# Cytochrome C and a Nanobody: Substitutions to Think Through

Target, Cytochrome C from Alphaproteobacteria: MKKRNPQKNTMITLIILSVTPFMLCPYGFAGDREVYLKNCGVCHTLSPSAARRQGPPLNQIIGRKAGSIKDFPYSDGLRSADWQWSAKTLDRWLENPQGMVPDSYMMYSEKDAKIRQQIIKFLSSNPSS

Starting nanobody, numbered sequentially along the chain: QVQLVESGGGLVQPGGSLRLSCAASGFPLNTLTMSWVRQAPGEGFEWVSSIFPKGPTLDGDSAKGRFTTSRDDAKNTLYLQMSNLQPEDTGVYYCATLIKLRSGSSVFSWGQGTQVTVSS

Every structure and every binding outcome described here was computed, not measured.

## F52P with S103T

This variant makes two substitutions in the starting nanobody. Phe52 sits in CDR2 and Ser103 in CDR3. The starting design has no reliable predicted placement on the target, so neither residue can be credited with a contact.

Would you expect F52P with S103T to loosen this binder's hold on the target?

Prediction: Yes, it loosens. The decline is plain, and the starting design stays the current lead. Pro52 and Thr103 have no trustworthy contacts either, so the structures don't explain the result. F52P does remove an aromatic ring, which may matter, but the two substitutions were not separated.

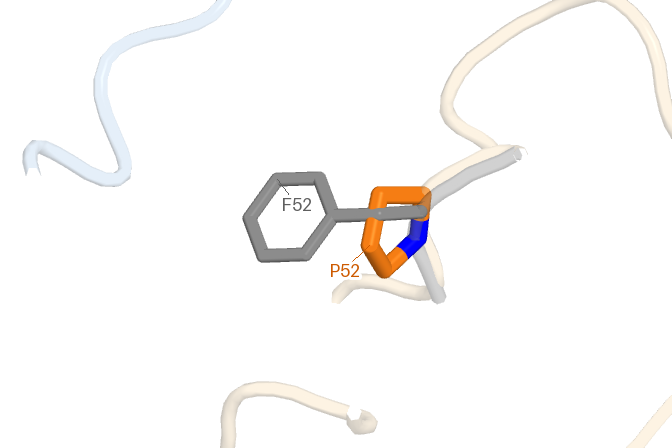
Close-up of F52P, with the old side chain in gray and the new one in orange (target residues would be blue, but none is close enough to be drawn); the old binder is laid onto the new pose. The close-ups each come from a single predicted structure, whose polar contacts are dashed; the text follows the consensus of the predictions, so the two can differ.

## S103G

Here Ser103 in CDR3 is replaced alone. In the current lead it still has no dependable contact with the target. Glycine takes away the small hydroxyl side chain and leaves only a hydrogen.

Is the interaction with the target likely to be reinforced by S103G?

Prediction: No, likely left as is. The variant comes out about level with the current lead, which is kept. Gly103 comes just within reach of the target's Lys111, and no more. A residue with no real side chain has little to offer there, which probably explains why so little changes.

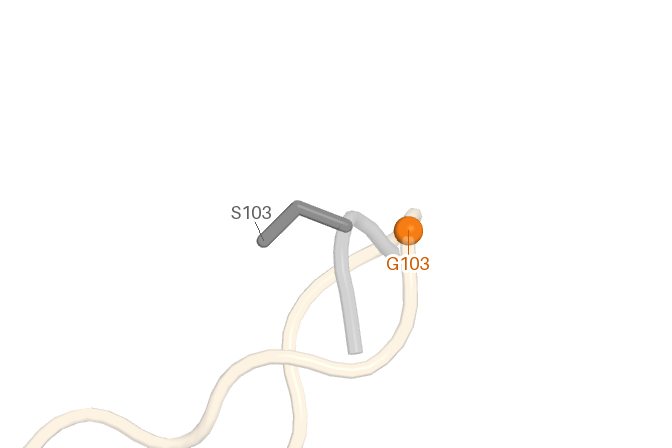
Close-up of S103G, with no target residue close enough to be drawn.

## L58Q with K100Y

Leu58 lies in CDR2 and Lys100 in CDR3. This variant exchanges a greasy side chain for a polar amide at 58, and a charged chain for an aromatic one at 100. In the current lead, neither old residue has a reliably modelled contact.

Could you give me your best estimate of whether L58Q with K100Y strengthens, weakens or preserves binding to the target?

Prediction: Weakens, by this estimate. The loss is plain, and the current lead is unchanged. There is again no dependable placement for Gln58 or Tyr100, so the contacts cannot say why, or which substitution is responsible.

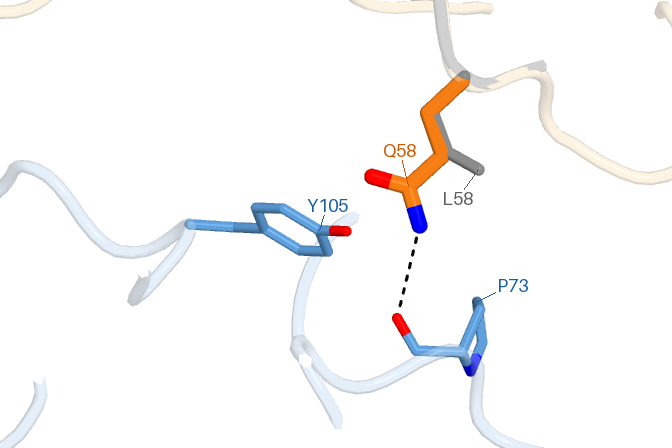
Close-up of L58Q near the target's Pro73 and Tyr105, with the old binder laid onto the new pose.

## K54N with S103N

Lys54 is in CDR2, and Ser103 is the CDR3 position seen earlier. Both become asparagine, so a long, positively charged chain gives way to a short, neutral amide at 54. Neither old residue has a trusted contact in the current lead.

Does K54N with S103N weaken the interaction between the binder and the target?

Prediction: No, the interaction tightens, and by a large margin. This variant becomes the current lead, carrying Asn54 and Asn103. Asn54 now rests against the target's Tyr105 and hydrogen-bonds to it through both its backbone and its side chain. Asn103 only grazes Lys111. The contacts point towards Asn54, perhaps because a compact polar group suits this spot, but the pair was made together and the credit remains unassigned.

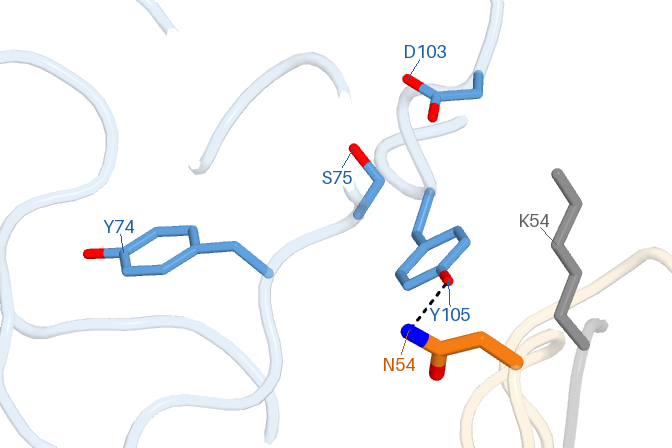
Close-up of K54N with the target's Tyr74, Ser75, Asp103 and Tyr105.

## S35N

Ser35, in CDR1, hydrogen-bonds to the target's Gln54 in the current lead. (The target's Gln54 should not be confused with the binder's Asn54.) Asparagine is larger but also polar.

Would you expect S35N to loosen this binder's hold on the target?

Prediction: No, the hold is unchanged. The current lead stays in place. Asn35 keeps the hydrogen bond to Gln54, and the binder's neighbouring Thr33 now leans on that same target residue. Since both side chains are polar and can hydrogen-bond, the swap probably preserves what mattered here.

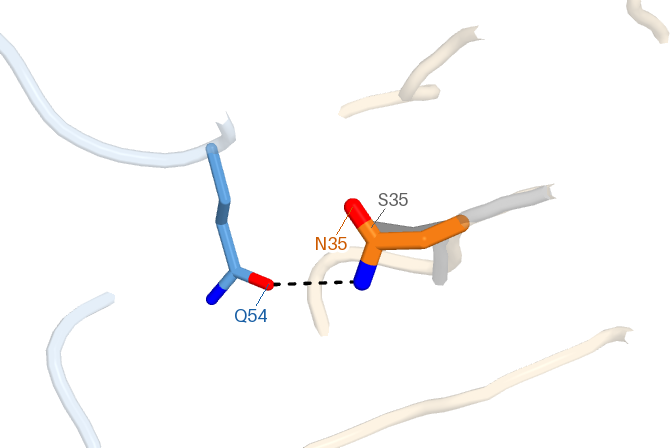
Close-up of S35N with the target's Gln54.

## S50H with S106L

Two serines change at once. Ser50, in CDR2, hydrogen-bonds to the target's Gln54. Ser106, in CDR3, uses its side chain to hydrogen-bond to the backbone of the target's Met107 and Ser109.

Is the interaction with the target likely to be reinforced by S50H with S106L?

Prediction: No, likely left as is. The current lead is retained. The binder shifts its pose. His50 hydrogen-bonds to the backbone of Arg52 and lies against Arg53 and Gln54, while Leu106 trades its hydrogen bonds for contact with Met107 and Tyr108. Elsewhere, Thr33 and Phe108 gain contact with Gln54, but Trp47 leaves Arg52, Leu98 leaves Tyr108, and Lys100 loses a hydrogen bond to Gln98. The likely reading is that gains and losses roughly cancel.

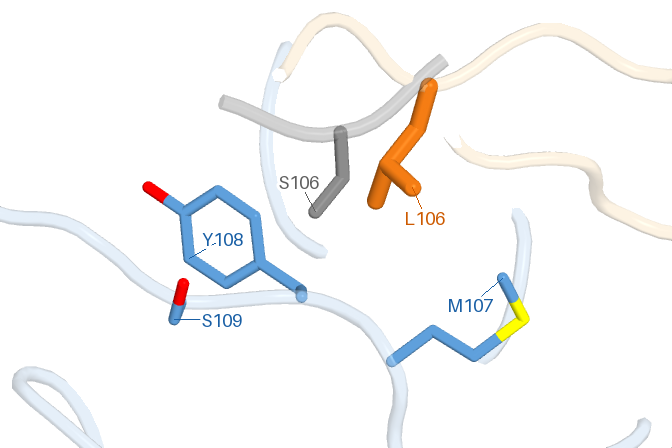
Close-up of S106L with the target's Met107, Tyr108 and Ser109.

## N54L

Asn54 is now tested alone. In the current lead it lies against the target's Tyr105 and hydrogen-bonds to it through backbone and side chain. Leucine is similar in size but entirely nonpolar.

Could you give me your best estimate of whether N54L strengthens, weakens or preserves binding to the target?

Prediction: Weakens, by this estimate, and heavily. The current lead keeps Asn54. With Leu54, the model no longer offers a dependable placement. Leucine's side chain cannot hydrogen-bond, and losing that ability is the probable reason.

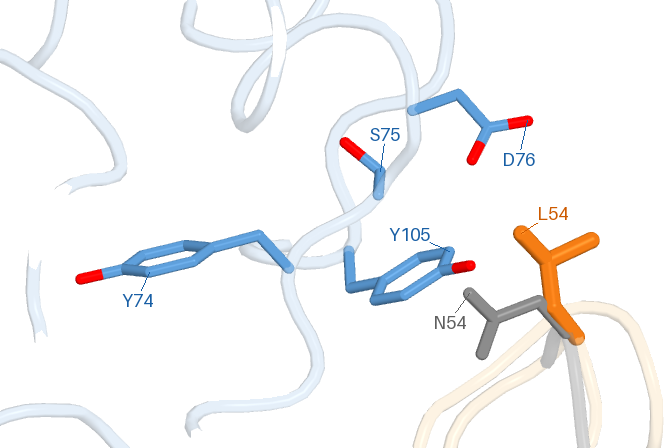
Close-up of N54L with the target's Tyr74, Ser75, Asp76 and Tyr105, the variant laid onto the earlier design's pose.

## N54M

The same position is tried with methionine, a longer and more flexible nonpolar side chain. The starting point is again Asn54, with its contact and paired hydrogen bonds to the target's Tyr105.

Does N54M weaken the interaction between the binder and the target?

Prediction: Yes, it weakens the interaction, by a large margin. The current lead stands. Met54, too, leaves the binder without a reliable placement. Methionine's reach does not appear to make up for the missing amide, which suggests that polarity matters here.

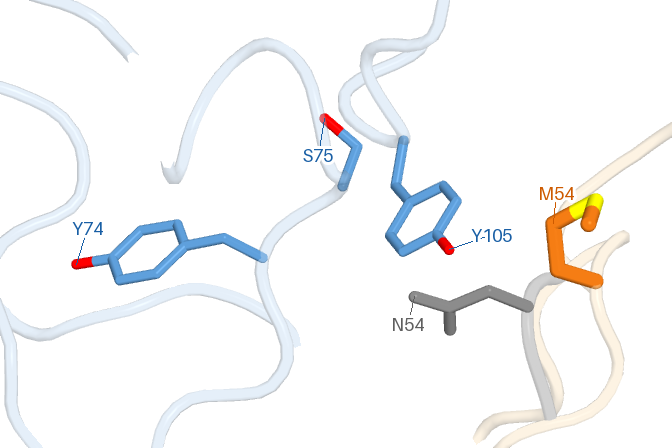
Close-up of N54M with the target's Tyr74, Ser75 and Tyr105.

## G104D with F108R

Both residues are in CDR3. Gly104 makes a hydrogen bond from its backbone to the target's Ser109, and Phe108 rests against the target's Val42. The variant introduces a negative charge at 104 and a positive one at 108.

Would you expect G104D with F108R to loosen this binder's hold on the target?

Prediction: Yes, it loosens. The drop is plain, and the current lead is kept. Neither Asp104 nor Arg108 has a trustworthy contact. Replacing an aromatic ring with a charged chain beside a nonpolar valine is a likely handicap, though the share owed to each substitution is unknown.

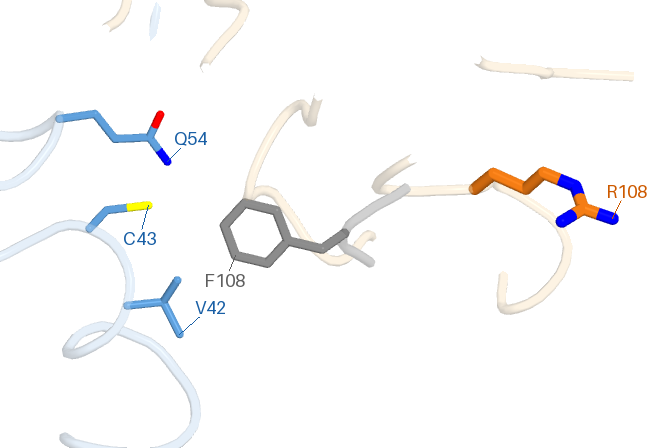
Close-up of F108R with the target's Val42, Cys43 and Gln54, the variant laid onto the earlier design's pose.

## T33V

Thr33, in CDR1, has only marginal contact with the target's Gln54 and Tyr105 in the current lead. Valine is nearly the same size, but a methyl group replaces the hydroxyl.

Is the interaction with the target likely to be reinforced by T33V?

Prediction: Yes, likely reinforced. The gain is plain, and this variant becomes the current lead, now carrying Val33 along with Asn54 and Asn103. The pose shifts, and Val33 settles against Tyr105. A fully nonpolar side chain probably suits the face of that aromatic residue better than threonine does.

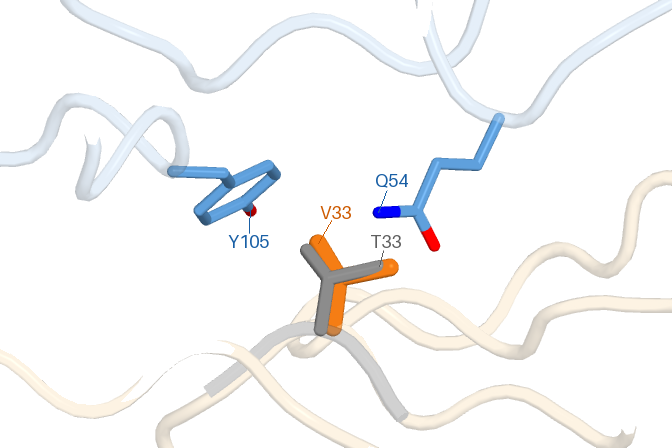
Close-up of T33V with the target's Gln54 and Tyr105.

## N54R with L98N

In the new lead, Asn54 keeps its contact and both hydrogen bonds with the target's Tyr105, and its side chain also hydrogen-bonds to the backbone of Tyr74. Leu98, in CDR3, lies against the target's Met1, Met107 and Tyr108.

Could you give me your best estimate of whether N54R with L98N strengthens, weakens or preserves binding to the target?

Prediction: Weakens, by this estimate. The loss is plain, and the current lead is unchanged. In a shifted pose, Arg54 forms a salt bridge with Asp76, while Asn98 keeps only Met107. Ser106 gains contact with Met107, and Leu58 loses Pro73. The new salt bridge apparently does not repay what is lost, but the two substitutions cannot be told apart.

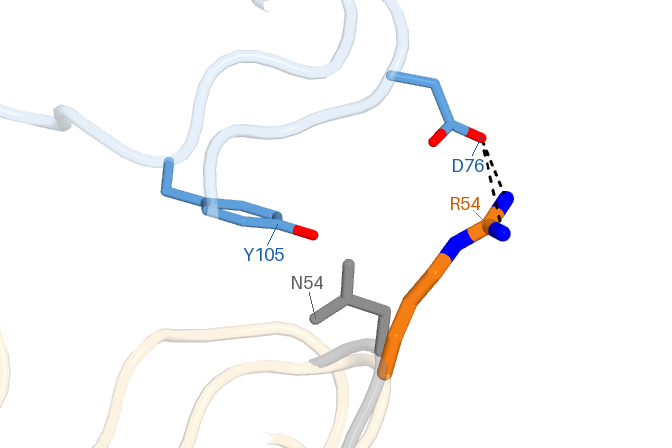
Close-up of N54R with the target's Asp76 and Tyr105, the old binder laid onto the new pose.

## L101W

Leu101 is in CDR3 but has no steady contact with the target in the current lead. Tryptophan is much bulkier and aromatic.

Does L101W weaken the interaction between the binder and the target?

Prediction: No, the interaction is essentially unaffected. The current lead remains. Trp101 also finds no steady contact, although the pose shifts and the backbone of Asn103 picks up a hydrogen bond to the target's Lys111. A side chain that stays off the target probably has little direct say in binding, whatever its size.

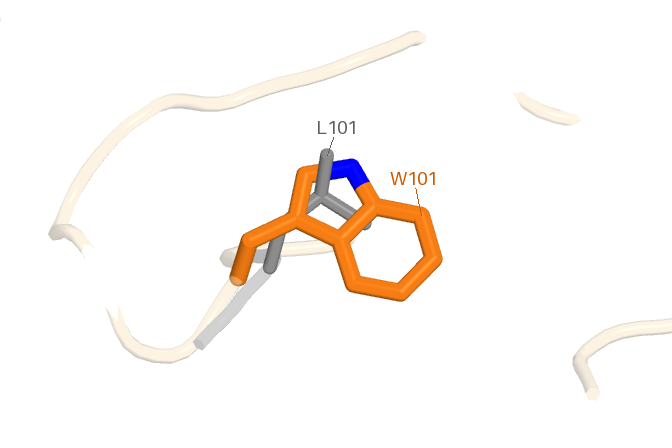
Close-up of L101W, with no target residue close enough to be drawn.

## P56K

Pro56, in CDR2, rests against the target's Pro73. Lysine replaces a compact ring with a long, positively charged chain.

Would you expect P56K to loosen this binder's hold on the target?

Prediction: No, the hold is unchanged. The current lead keeps Pro56. The pose shifts, yet Lys56 still lies against Pro73. It also brings its positive charge close to Arg79, which carries the same charge. The retained contact may be what offsets that mild repulsion.

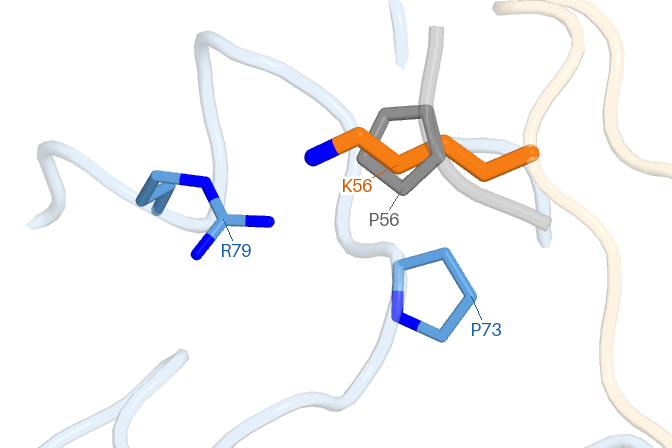
Close-up of P56K with the target's Pro73 and Arg79.

## P53N

Pro53 is in CDR2, directly before Asn54, and rests against the target's Tyr105. Asparagine is polar and lacks proline's ring.

Is the interaction with the target likely to be reinforced by P53N?

Prediction: No, likely undermined, and severely. The current lead keeps Pro53. Asn53 leaves the binder with no reliable placement. The likely cause is the loss of a nonpolar surface against Tyr105, so an amide that serves well at 54 does not serve at 53.

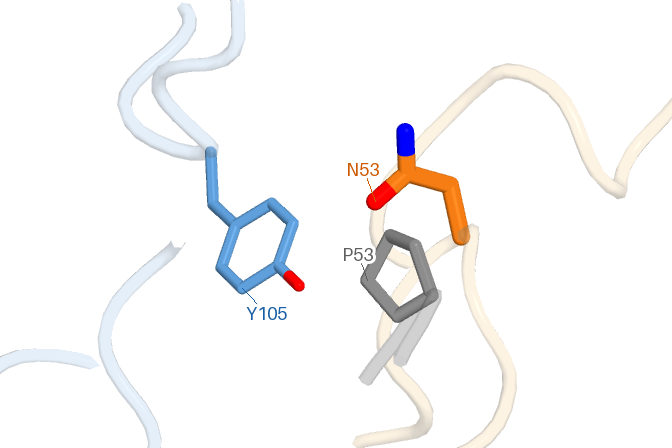
Close-up of P53N with the target's Tyr105.

## L32Y with F52Y

Leu32, in CDR1, lies against the target's Met107. Phe52, in CDR2, touches the target's Phe72, Pro73 and Tyr105. Both become tyrosine, an aromatic side chain with a hydroxyl.

Could you give me your best estimate of whether L32Y with F52Y strengthens, weakens or preserves binding to the target?

Prediction: Strengthens, by this estimate. The gain is plain, and the variant becomes the current lead, adding Tyr32 and Tyr52. The pose shifts. Tyr32 stays against Met107, while Tyr52 keeps all three of its neighbours and adds a side-chain hydrogen bond to the backbone of Gln54. Keeping the ring while gaining a polar group probably helps at 52, but the pair was not split.

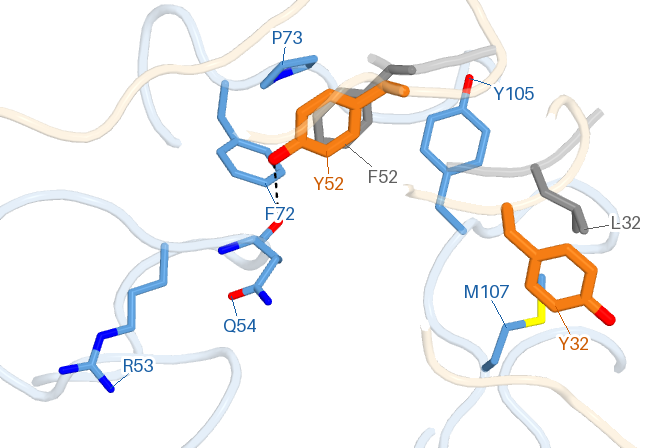
Close-up of F52Y and L32Y with the target's Arg53, Gln54, Phe72, Pro73, Tyr105 and Met107.

## N54Y

Position 54 is tried with an aromatic residue. Asn54 still lies against the target's Tyr105 with hydrogen bonds from backbone and side chain, and its side chain hydrogen-bonds to the backbone of Tyr74.

Does N54Y weaken the interaction between the binder and the target?

Prediction: Yes, it weakens the interaction. The loss is plain, and the current lead keeps Asn54. Tyr54 retains the hydrogen bond to Tyr74's backbone and the contact with Tyr105, but both hydrogen bonds to Tyr105 disappear. The bulkier side chain probably fits this spot less well.

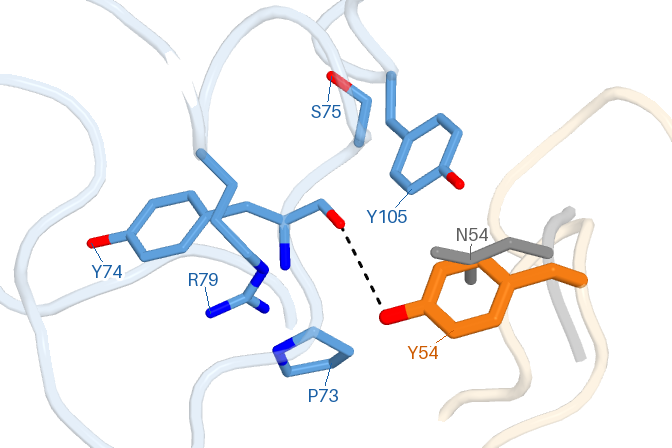
Close-up of N54Y with the target's Pro73, Tyr74, Ser75, Arg79 and Tyr105.

## Y32W with F108Y

Tyr32, in CDR1, rests against the target's Met107, and Phe108, in CDR3, against Val42. Both substitutions keep an aromatic side chain: tryptophan is larger than tyrosine, and tyrosine adds a hydroxyl to phenylalanine's ring.

Would you expect Y32W with F108Y to loosen this binder's hold on the target?

Prediction: Yes, it loosens, by a large margin. The current lead is kept. Trp32 has no steady contact, and Tyr108 loses Val42 and only skims Gln54. Val33 gains contact with Gln54, but Leu98 loses Tyr108. The lost nonpolar contacts are a likely reason, though neither substitution can be blamed alone.

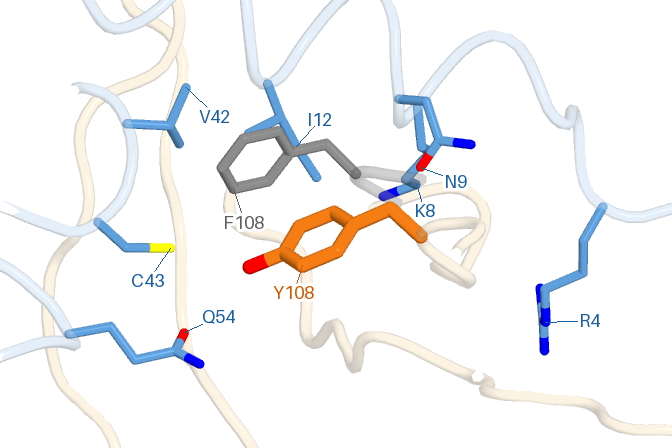
Close-up of F108Y with the target's Arg4, Lys8, Asn9, Ile12, Val42, Cys43 and Gln54.

## The overall best design

The best design is the variant that introduced L32Y with F52Y. Relative to the start it carries L32Y, T33V, F52Y, K54N and S103N, and its predicted binding is far better. Its modelled interface is only moderately confident.

Best design: QVQLVESGGGLVQPGGSLRLSCAASGFPLNTYVMSWVRQAPGEGFEWVSSIYPNGPTLDGDSAKGRFTTSRDDAKNTLYLQMSNLQPEDTGVYYCATLIKLRNGSSVFSWGQGTQVTVSS

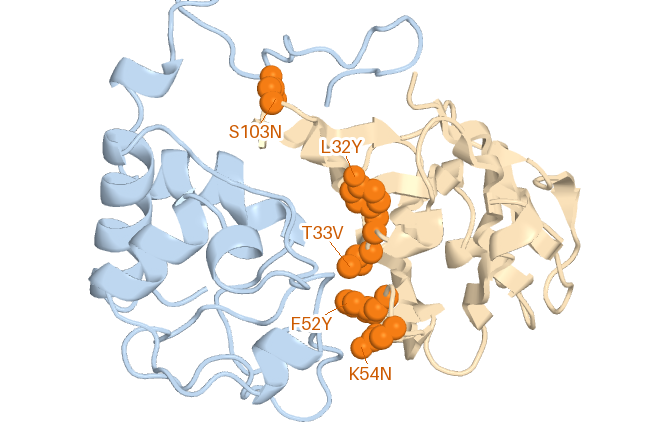
The whole final complex, with the target in pale blue, the binder in pale orange, and side chains that differ from the start as orange spheres.

## What this target wants from a binder

The predictions favor a CDR2 loop built around the target's Tyr105. Position 54 gives the clearest lesson: asparagine is preferred. Leucine, methionine and tyrosine each do worse when tried alone, and arginine does worse alongside L98N. A small side chain that can hydrogen-bond seems to be needed, and greasy, bulky or charged replacements are best avoided. Next to it, position 53 favors proline over asparagine.

Position 52 appears to want an aromatic ring, with tyrosine the favored choice, though both tests there came with a partner. Position 33 favors a small nonpolar side chain, and valine earned that on its own.

Around the target's Met107, Tyr108 and Val42, the final model uses Tyr32, Leu98 and Phe108. Changes at these positions suggest caution with tryptophan at 32, a polar amide at 98, and arginine or tyrosine at 108, but each was tested in a pair. The same doubt covers Leu58, Lys100 and Gly104.

Other positions look more forgiving. Substitutions at 35, 56 and 101 leave predicted binding about level, as does the joint change at 50 and 106. The predictions therefore favor protecting Pro53 and Asn54 first, keeping nonpolar contacts around them, and exploring more freely elsewhere.